Fitting a minibinder to a basic surface of precorrin-2 dehydrogenase

A site crowded with arginine and lysine poses an awkward chemical problem: these side chains are long, flexible and well solvated, so a binder must compensate for the water it displaces. The site here belonged to precorrin-2 dehydrogenase from Halobacteriales, and the binder was a helical protein of 90 residues.

Target sequence: MIPLFHDLSTKRVVVIGGGRVALRKARRFADETHLTVISPAFHDGFDALDCELVYERVDERTIGDYLDEVFLVVPATGDTELNGRLAMVADRAGCLVNRVDRPDPDGADSAGVTGDVIVPGTIHTEEITVAIATGGSSPATSKYLRRRLEPIIHEADPMVRLQRDLREELKRTVDTSEERKQRLWTVIEDEGVWNALADDYETARSLAREHVGLEP

Starting binder: MSNEKIIKLFKQALEETGNYNESAEKAFSENVDSIMDEFYQGIGEAGSEEEEKNLLKDIVSDMLKKQPGLSKKDIKKISERFAELYFENE

Predicted structure:
Amino acid sequence: MIPLFHDLSTKRVVVIGGGRVALRKARRFADETHLTVISPAFHDGFDALDCELVYERVDERTIGDYLDEVFLVVPATGDTELNGRLAMVADRAGCLVNRVDRPDPDGADSAGVTGDVIVPGTIHTEEITVAIATGGSSPATSKYLRRRLEPIIHEADPMVRLQRDLREELKRTVDTSEERKQRLWTVIEDEGVWNALADDYETARSLAREHVGLEP
Amino acid sequence: MSNEKIIKLFKQALEETGNYNESAEKAFSENVDSIMDEFYQGIGEAGSEEEEKNLLKDIVSDMLKKQPGLSKKDIKKISERFAELYFENE
């Protein structure tokens, strides 16, 4: 399995269903995609989402009208058999499919979908994204890892911004790529810069600038 | 955390929000295994504690909507307070 990060800001995503499971999926996509949710009725939580709501009952015969130029389909009805049929239609239409109800791998319904994708739990900071996938086998292991990684990633986040800002300035003042890399690495190795980043970005920036030969 | 402790935290949420009744407590007690099984399965896809809280709140809210005599406002208060208590005691 090879993980891919997609920029979905220009992509269409369709969630099918209006219950609690559909709502949870819709919340993940609403701010980052062109999201449409299709159901005859909607959980109250949809009132707060910025997405298109289509009030219609669909099945494998009618869903095709909604799949034109759709990147990802999430069948999330309360009916596992219907979800499987919707997934097969979406897969044949060339959509990626995120299944909320994964049947037994030995079951007949699991054999027909080739575009099945995982949407893992994800740590987001301003500069860093980390996704953790355990194949659904251990929610506890996923939570354990997330809790250990989250503080590390949050601590590192402002260093990414700092490094980007320093690199842009060093391009104007240092001619060789090798020397720019060496100076930027000294900042990574500087415990004082890391400690300052935890409290105040501008203090950390001033320290780092001195270390790389720039005005504080 | 044991089911007995989880049920006590739910009872505490009912009392603290001014919504105690035996029917809501009984329904939670009878469904605690299925509630916590769904919660456990969903935390694997969560990227933060806030997402985990939202998951737990949604599950409990939907159980409470099946109970007569609770307004949407009451259900929101109960489910939010229960999630807070759960994560404070995790």
């Amino acid at each position: 399995m090879i993980p891919l990060f997609h920029d979905l800001s220009t992509k269409r995503v369709v969630v099918i269903g209006g219950g609690r499971v559909a709502l949870r999926k819709a919340r993940r996509f609403a701010d980052e995609t062109h999201l449409t949710v299709i159901s005859p009725a909607f959980h109250d939580g949809f009132d707060a989402l910025d997405c298109e709501l289509v009030y219609e009952r669909v099945d494998e015969r009618t869903i095709g009208d909604y799949l034109d130029e759709v990147f990802l389909v999430v069948p999330a009805t309360g009916d596992t058999e219907l979800n499987g049929r919707l997934a097969m239609v979406a897969d044949r239409a060339g959509c990626l499919v995120n299944r909320v109800d994964r049947p037994d791998p030995d079951g007949a319904d699991s054999a027909g979908v080739t575009g099945d994708v995982i949407v893992p739990g994800t740590i987001h900071t301003e500069e860093i994204t980390v996704a953790i996938a355990t194949g659904g086998s251990s929610p506890a292991t996923s939570k354990y890892l997330r809790r250990r990684l989250e503080p590390i990633i949050h601590e590192a986040d402002p260093m990414v911004r700092l490094q980007r800002d320093l690199r842009e300035e060093l391009k104007r003042t240092v001619d060789t790529s090798e020397e720019r890399k060496q100076r930027l690495w000294t900042v990574i190795e500087d415990e004082g810069v890391w400690n300052a980043l935890a409290d105040d970005y501008e203090t950390a920036r001033s320290l780092a600038r001195e270390h790389v030969g720039l005005e504080p | 955390m044991s089911n007995e402790k989880i049920i006590k935290l739910f009872k505490q949420a009912l009392e603290e929000t001014g919504n105690y009744n035996e029917s809501a407590e009984k329904a939670f007690s009878e469904n605690v295994d299925s509630i916590m099984d769904e919660f456990y399965q969903g935390i694997g896809e969560a990227g933060s504690e806030e997402e985990e809280k939202n998951l737990l709140k949604d599950i409990v809210s939907d159980m409470l909507k099946k109970q007569p005599g609770l307004s949407k406002k009451d259900i929101k208060k109960i489910s939010e307070r229960f999630a807070e208590l759960y994560f404070e005691n995790e």

All structures and binding outcomes below came from computation, and none was measured. Each variant was made by swapping binder residues in the parent, the best design up to that point, and was compared with it.

1. Y40E/E45N/I59L/D62E gave a large predicted loss. In the parent, binder Y40 lay against target P139 and A140, while E45 formed salt bridges with target R24 and K25. The variant could not be placed reliably, so its contacts were unknown. Putting a charge beside a nonpolar patch and removing one from a basic patch were both plausible costs.

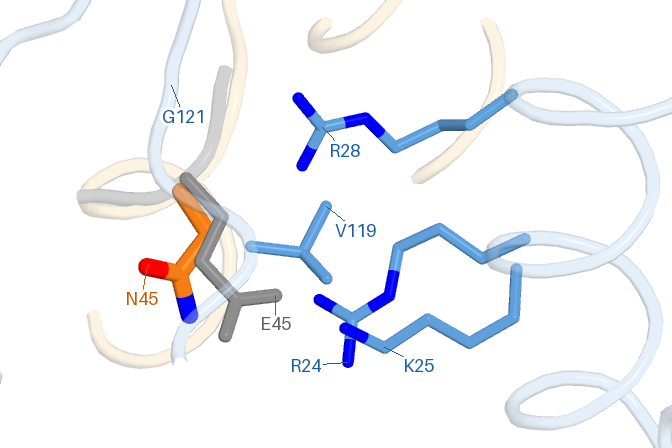
E45N near target R24, K25 and R28, with the old side chain in gray, the new one in orange and target residues in blue. Throughout, dashed lines are the polar contacts of just the one model drawn; a bond that most other predictions lack is treated as absent in the text.

2. E22P/E45D/A46S/N54Q was superior by the score and became the parent. The shorter D45 kept the salt bridges to target R24 and K25 and added a backbone hydrogen bond with target R28. Binder S46 gained a hydrogen bond to target R24, and the longer Q54 settled against target R27. Position 22 made no lasting contact, so the other swaps were likelier contributors.

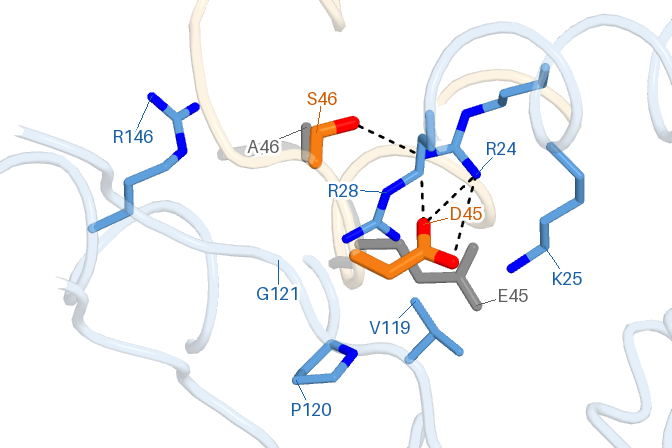
E45D and A46S with target R24, K25, R28 and R146.

3. E38A/S48P/L55H/E90Q was predicted to bind far more weakly. Alanine at 38 gave up the salt bridge to target R20, and glutamine at 90 kept only a hydrogen bond to target K143 where glutamate had paired with both K143 and R147. Binder D45 also lost its bridge to target R24. New contacts elsewhere apparently could not repay the lost charge pairs.

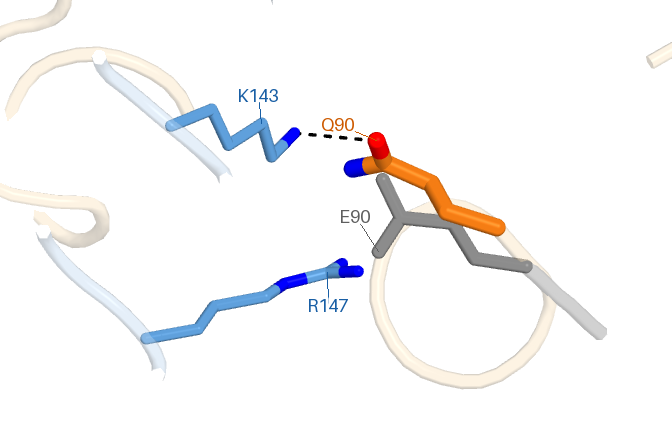
E90Q beside target K143 and R147.

4. S34P/F39L/E51D/L55N brought a predicted gain and was carried forward. Binder N55 lay against target R24 as leucine had, D51 grazed target R28, and D45 now packed against target K25. Positions 34 and 39 had no persistent target contact. These small differences did not clearly explain the gain.

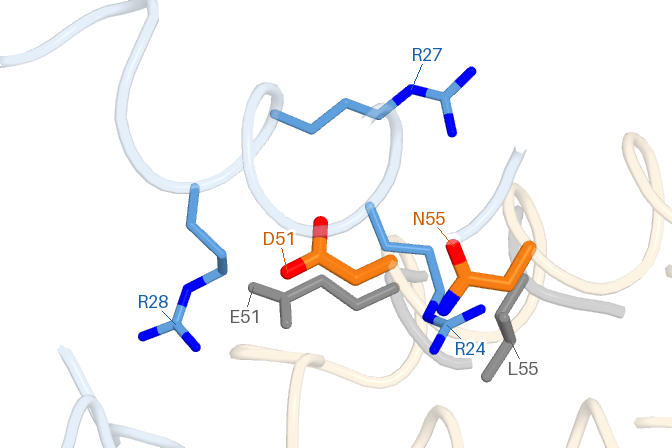
L55N and E51D near target R24, R27 and R28.

5. N19H/Y40W was predicted to be harmless but no help, and the parent stayed. Tryptophan covered target P139 and A140 just as tyrosine had, and position 19 remained out of steady contact. The larger ring seemed to find nothing more to use on this patch.

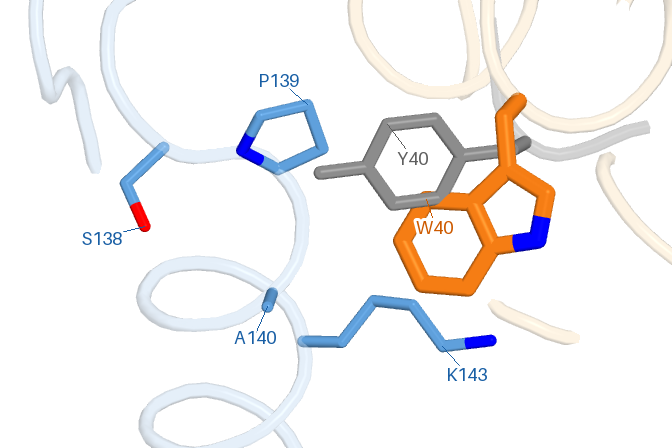
Y40W with target S138, P139, A140 and K143.

6. G42W/S46Q/Q54Y/N55Y was far inferior by the score. Binder W42, Q46 and Y55 all pressed against target R24, while Y54 retained little of glutamine's contact with target R27. Binder D45 lost its packing and salt bridge with target K25, suggesting that bulk around one arginine had disturbed the neighboring charge pair.

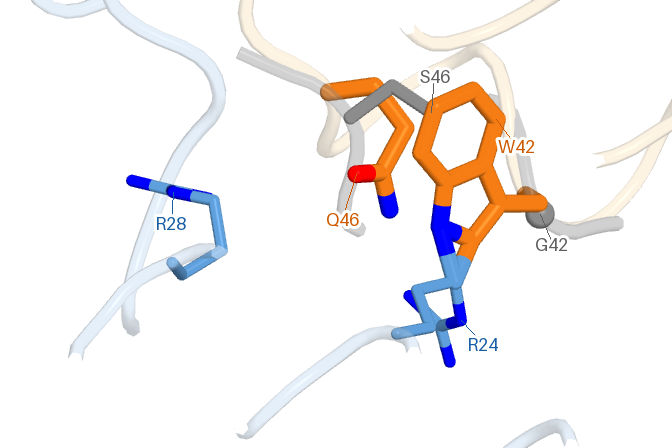
S46Q and G42W beside target R24 and R28.

7. G47L/S48D was predicted to be harmful. Leucine packed against target R28, where glycine had made only glancing contact, and position 48 still just brushed target R146. The contacts did not explain the loss, although this binder loop may have needed glycine's backbone freedom.

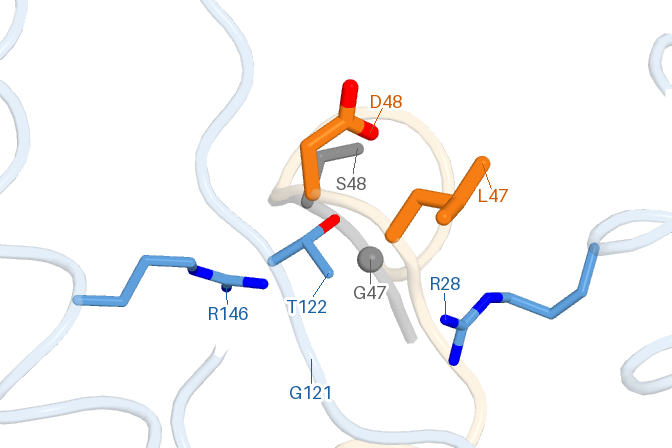
G47L and S48D with target R28, G121, T122 and R146.

8. D45S/S48A led to a predicted loss. Serine at 45 preserved the backbone hydrogen bond with target R28 but lost the packing and salt bridges with target R24 and K25. Contact at position 48 stayed marginal, so the missing carboxylate was the likelier cause: a neutral hydroxyl cannot balance neighboring positive charges.

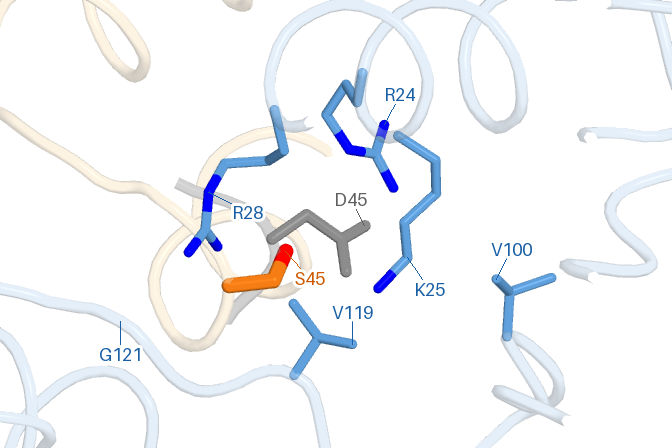
D45S near target R24, K25 and R28.

9. Y40F/G42D/E49R/F87Y was inferior by the score. Binder F40 kept tyrosine's packing, and R49 exchanged a salt bridge with target R147 for one with target E150. Binder D42 paired with target R24, but D45 lost its own bridge to that arginine. The added acid may simply have competed for a partner already taken.

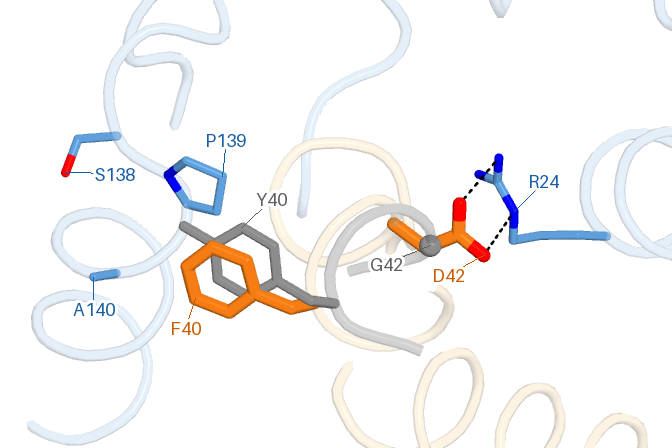
Y40F and G42D with target R24, P139 and A140.

10. With I43V/E52R/N55E/D58E, the predicted loss was large. No dependable bound arrangement emerged. In the parent, binder E52 had paired with target K143 and R146, so an arginine there probably faced repulsion. Valine also offered less surface than isoleucine for covering target P139 and K143.

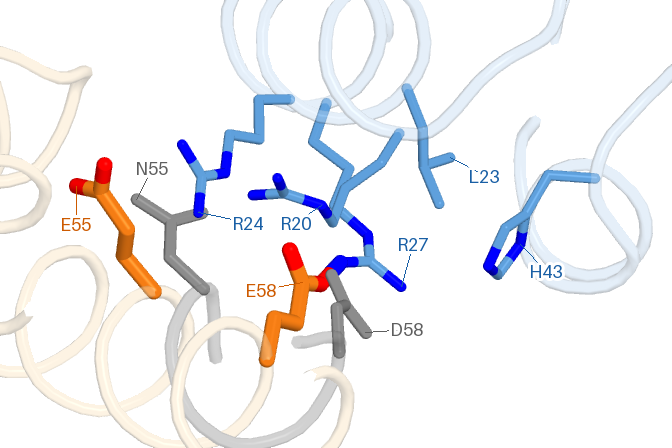
D58E and N55E near target R20, R24, R27 and H43.

11. E38W/D58W/D62W/E90D was predicted to be very harmful. The tryptophans replaced binder acids that had formed salt bridges with target R20 and R27, and the variant's position on the target became uncertain. Aromatic rings can stack on arginine, but here they apparently could not substitute for compact, charged partners.

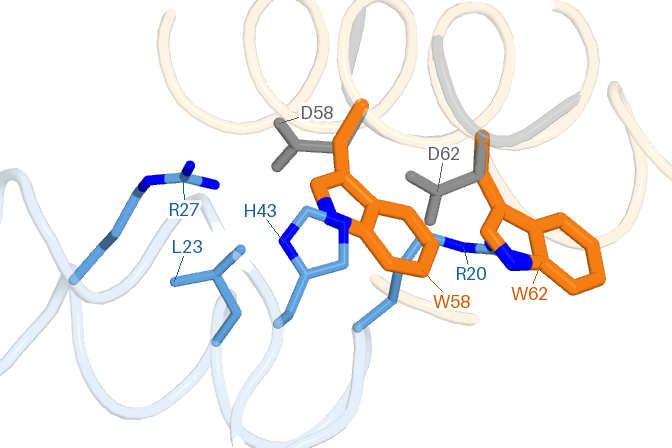
D58W and D62W, with the variant laid onto the parent's pose, near target R20, L23, R27 and H43.

12. Y40V/I43Y was predicted to bind more tightly and became the parent. Valine largely withdrew from target P139 and A140, while binder Y43 kept the packing against target P139 and K143 and added a backbone hydrogen bond with target R146. Binder S46 bonded to target T122 backbone to backbone, and binder E49 paired with target K143. Moving the ring about one helical turn may have seated the adjoining loop better.

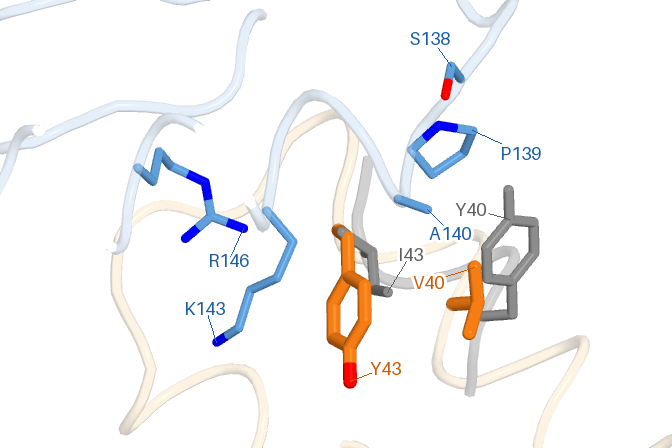
I43Y and Y40V with target P139, A140, K143 and R146.

13. E52M/D58S produced a predicted loss. Methionine made no lasting contact where glutamate had bridged target K143 and R146. Serine reduced the salt bridge with target R27 to a hydrogen bond and no longer packed against target H43. Both swaps removed a paired charge, and either could have been responsible.

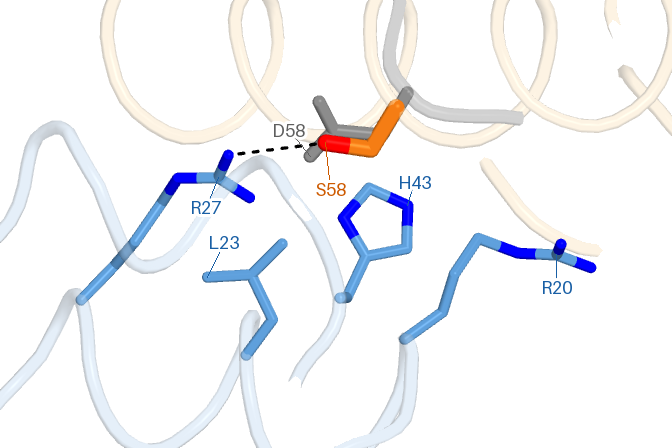
D58S beside target R20, L23, R27 and H43.

14. K5E/V40W/Y43I/N55D was predicted to bind more weakly. Binder W40 spread over target P139, A140 and K143, but the backbone hydrogen bonds from binder positions 43 and 46 to target R146 and T122 disappeared. Binder D55 also lacked asparagine's hydrogen bond to target R27. This fitted the idea that the ring served better at 43 than at 40.

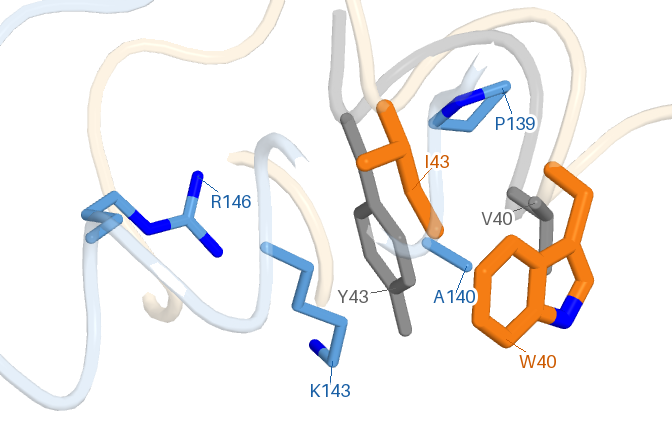
Y43I and V40W near target P139, A140, K143 and R146.

15. E38D/G42W/I59W/D62Q was inferior by the score. The tryptophans added packing, W42 against target V21, R24 and K25, and W59 against target R20. However, binder D38 switched from target R20 to R24, and neutral Q62 could hydrogen bond to target R20 but not form a salt bridge. The extra surface seemingly did not make up for the lost ion pairs.

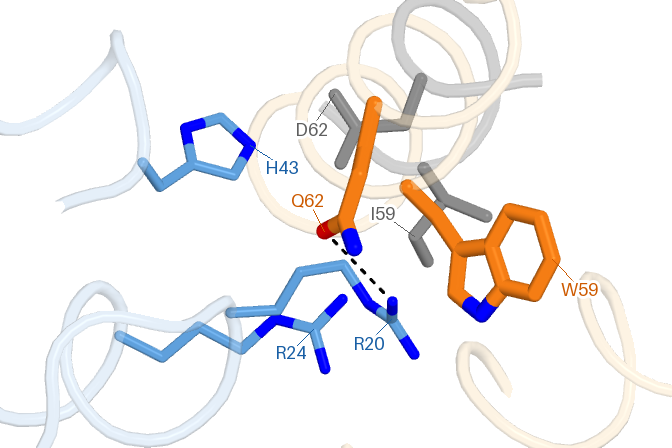
D62Q and I59W with target R20, R24 and H43.

16. E38N/D62E caused a large predicted loss. Binder N38 met target R20 with a hydrogen bond and packing in place of a salt bridge. Binder E62 kept its bridge to that arginine but lost the hydrogen bond and packing with target H43. Farther away, binder E49 and E90 lost bridges to target K143 and R147, so these modest chemical changes may have shifted the whole binder.

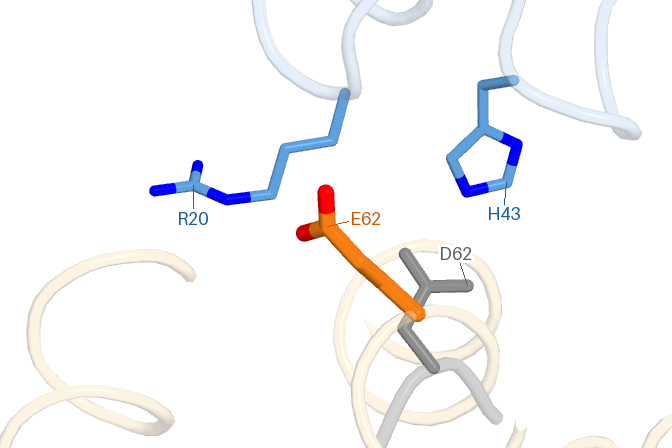
D62E beside target R20 and H43.

17. Y43W/E49D/N55F/D58N was far inferior by the score. The modelled complex was too uncertain to read contacts from. Phenylalanine could not supply the side-chain hydrogen bonding of binder N55, and asparagine at 58 lacked the charge that had paired with target R27. The swaps at 43 and 49 might also have spoiled the fit around target K143.

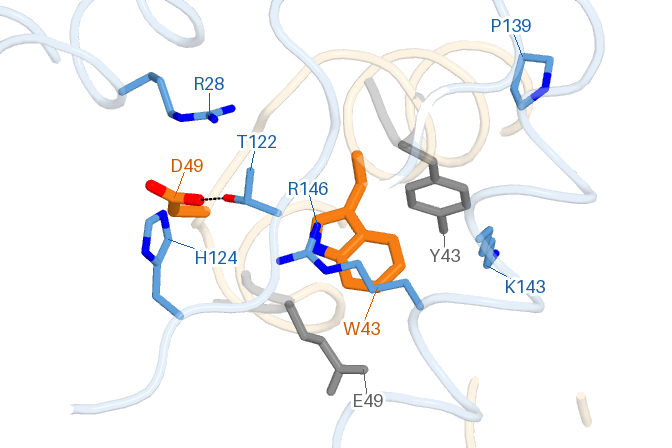
Y43W and E49D near target P139, K143 and R146.

The best design overall was variant 12, which was predicted to bind far more tightly than the starting binder. It combined the swaps of variants 2, 4 and 12: E22P/S34P/F39L/Y40V/I43Y/E45D/A46S/E51D/N54Q/L55N.

Final binder: MSNEKIIKLFKQALEETGNYNPSAEKAFSENVDPIMDELVQGYGDSGSEEDEKQNLKDIVSDMLKKQPGLSKKDIKKISERFAELYFENE

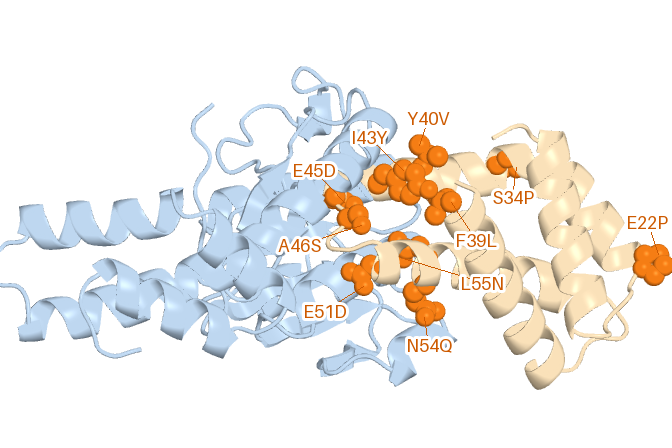
The whole final complex, with the target in pale blue, the binder in pale orange and side chains that differ from the start as orange spheres.

For this target, the predictions favored well-placed acids along the basic surface. Binder E38 and D62 paired with target R20, D45 with target R24 and K25, and D58 with target R27. Binder E49, E52 and E90 served the target's K143, R146 and R147 cluster, while binder K65 met target D44. The predictions also favored tyrosine at 43 against target P139 and K143, together with a smaller residue at 40, and neutral amides at 54 and 55 beside target R27 and R24. Small binder residues G44 and S46 made backbone hydrogen bonds with the target strand at G121 and T122.

The predictions disfavored neutralizing or reversing the paired acids, and adding bulk at binder positions 42, 46, 47 and 55. Reach appeared to matter as well as charge, since every variant that lengthened D58 or D62 to glutamate fared much worse. Because no swap was tested alone, each of these preferences remained an inference from combined changes.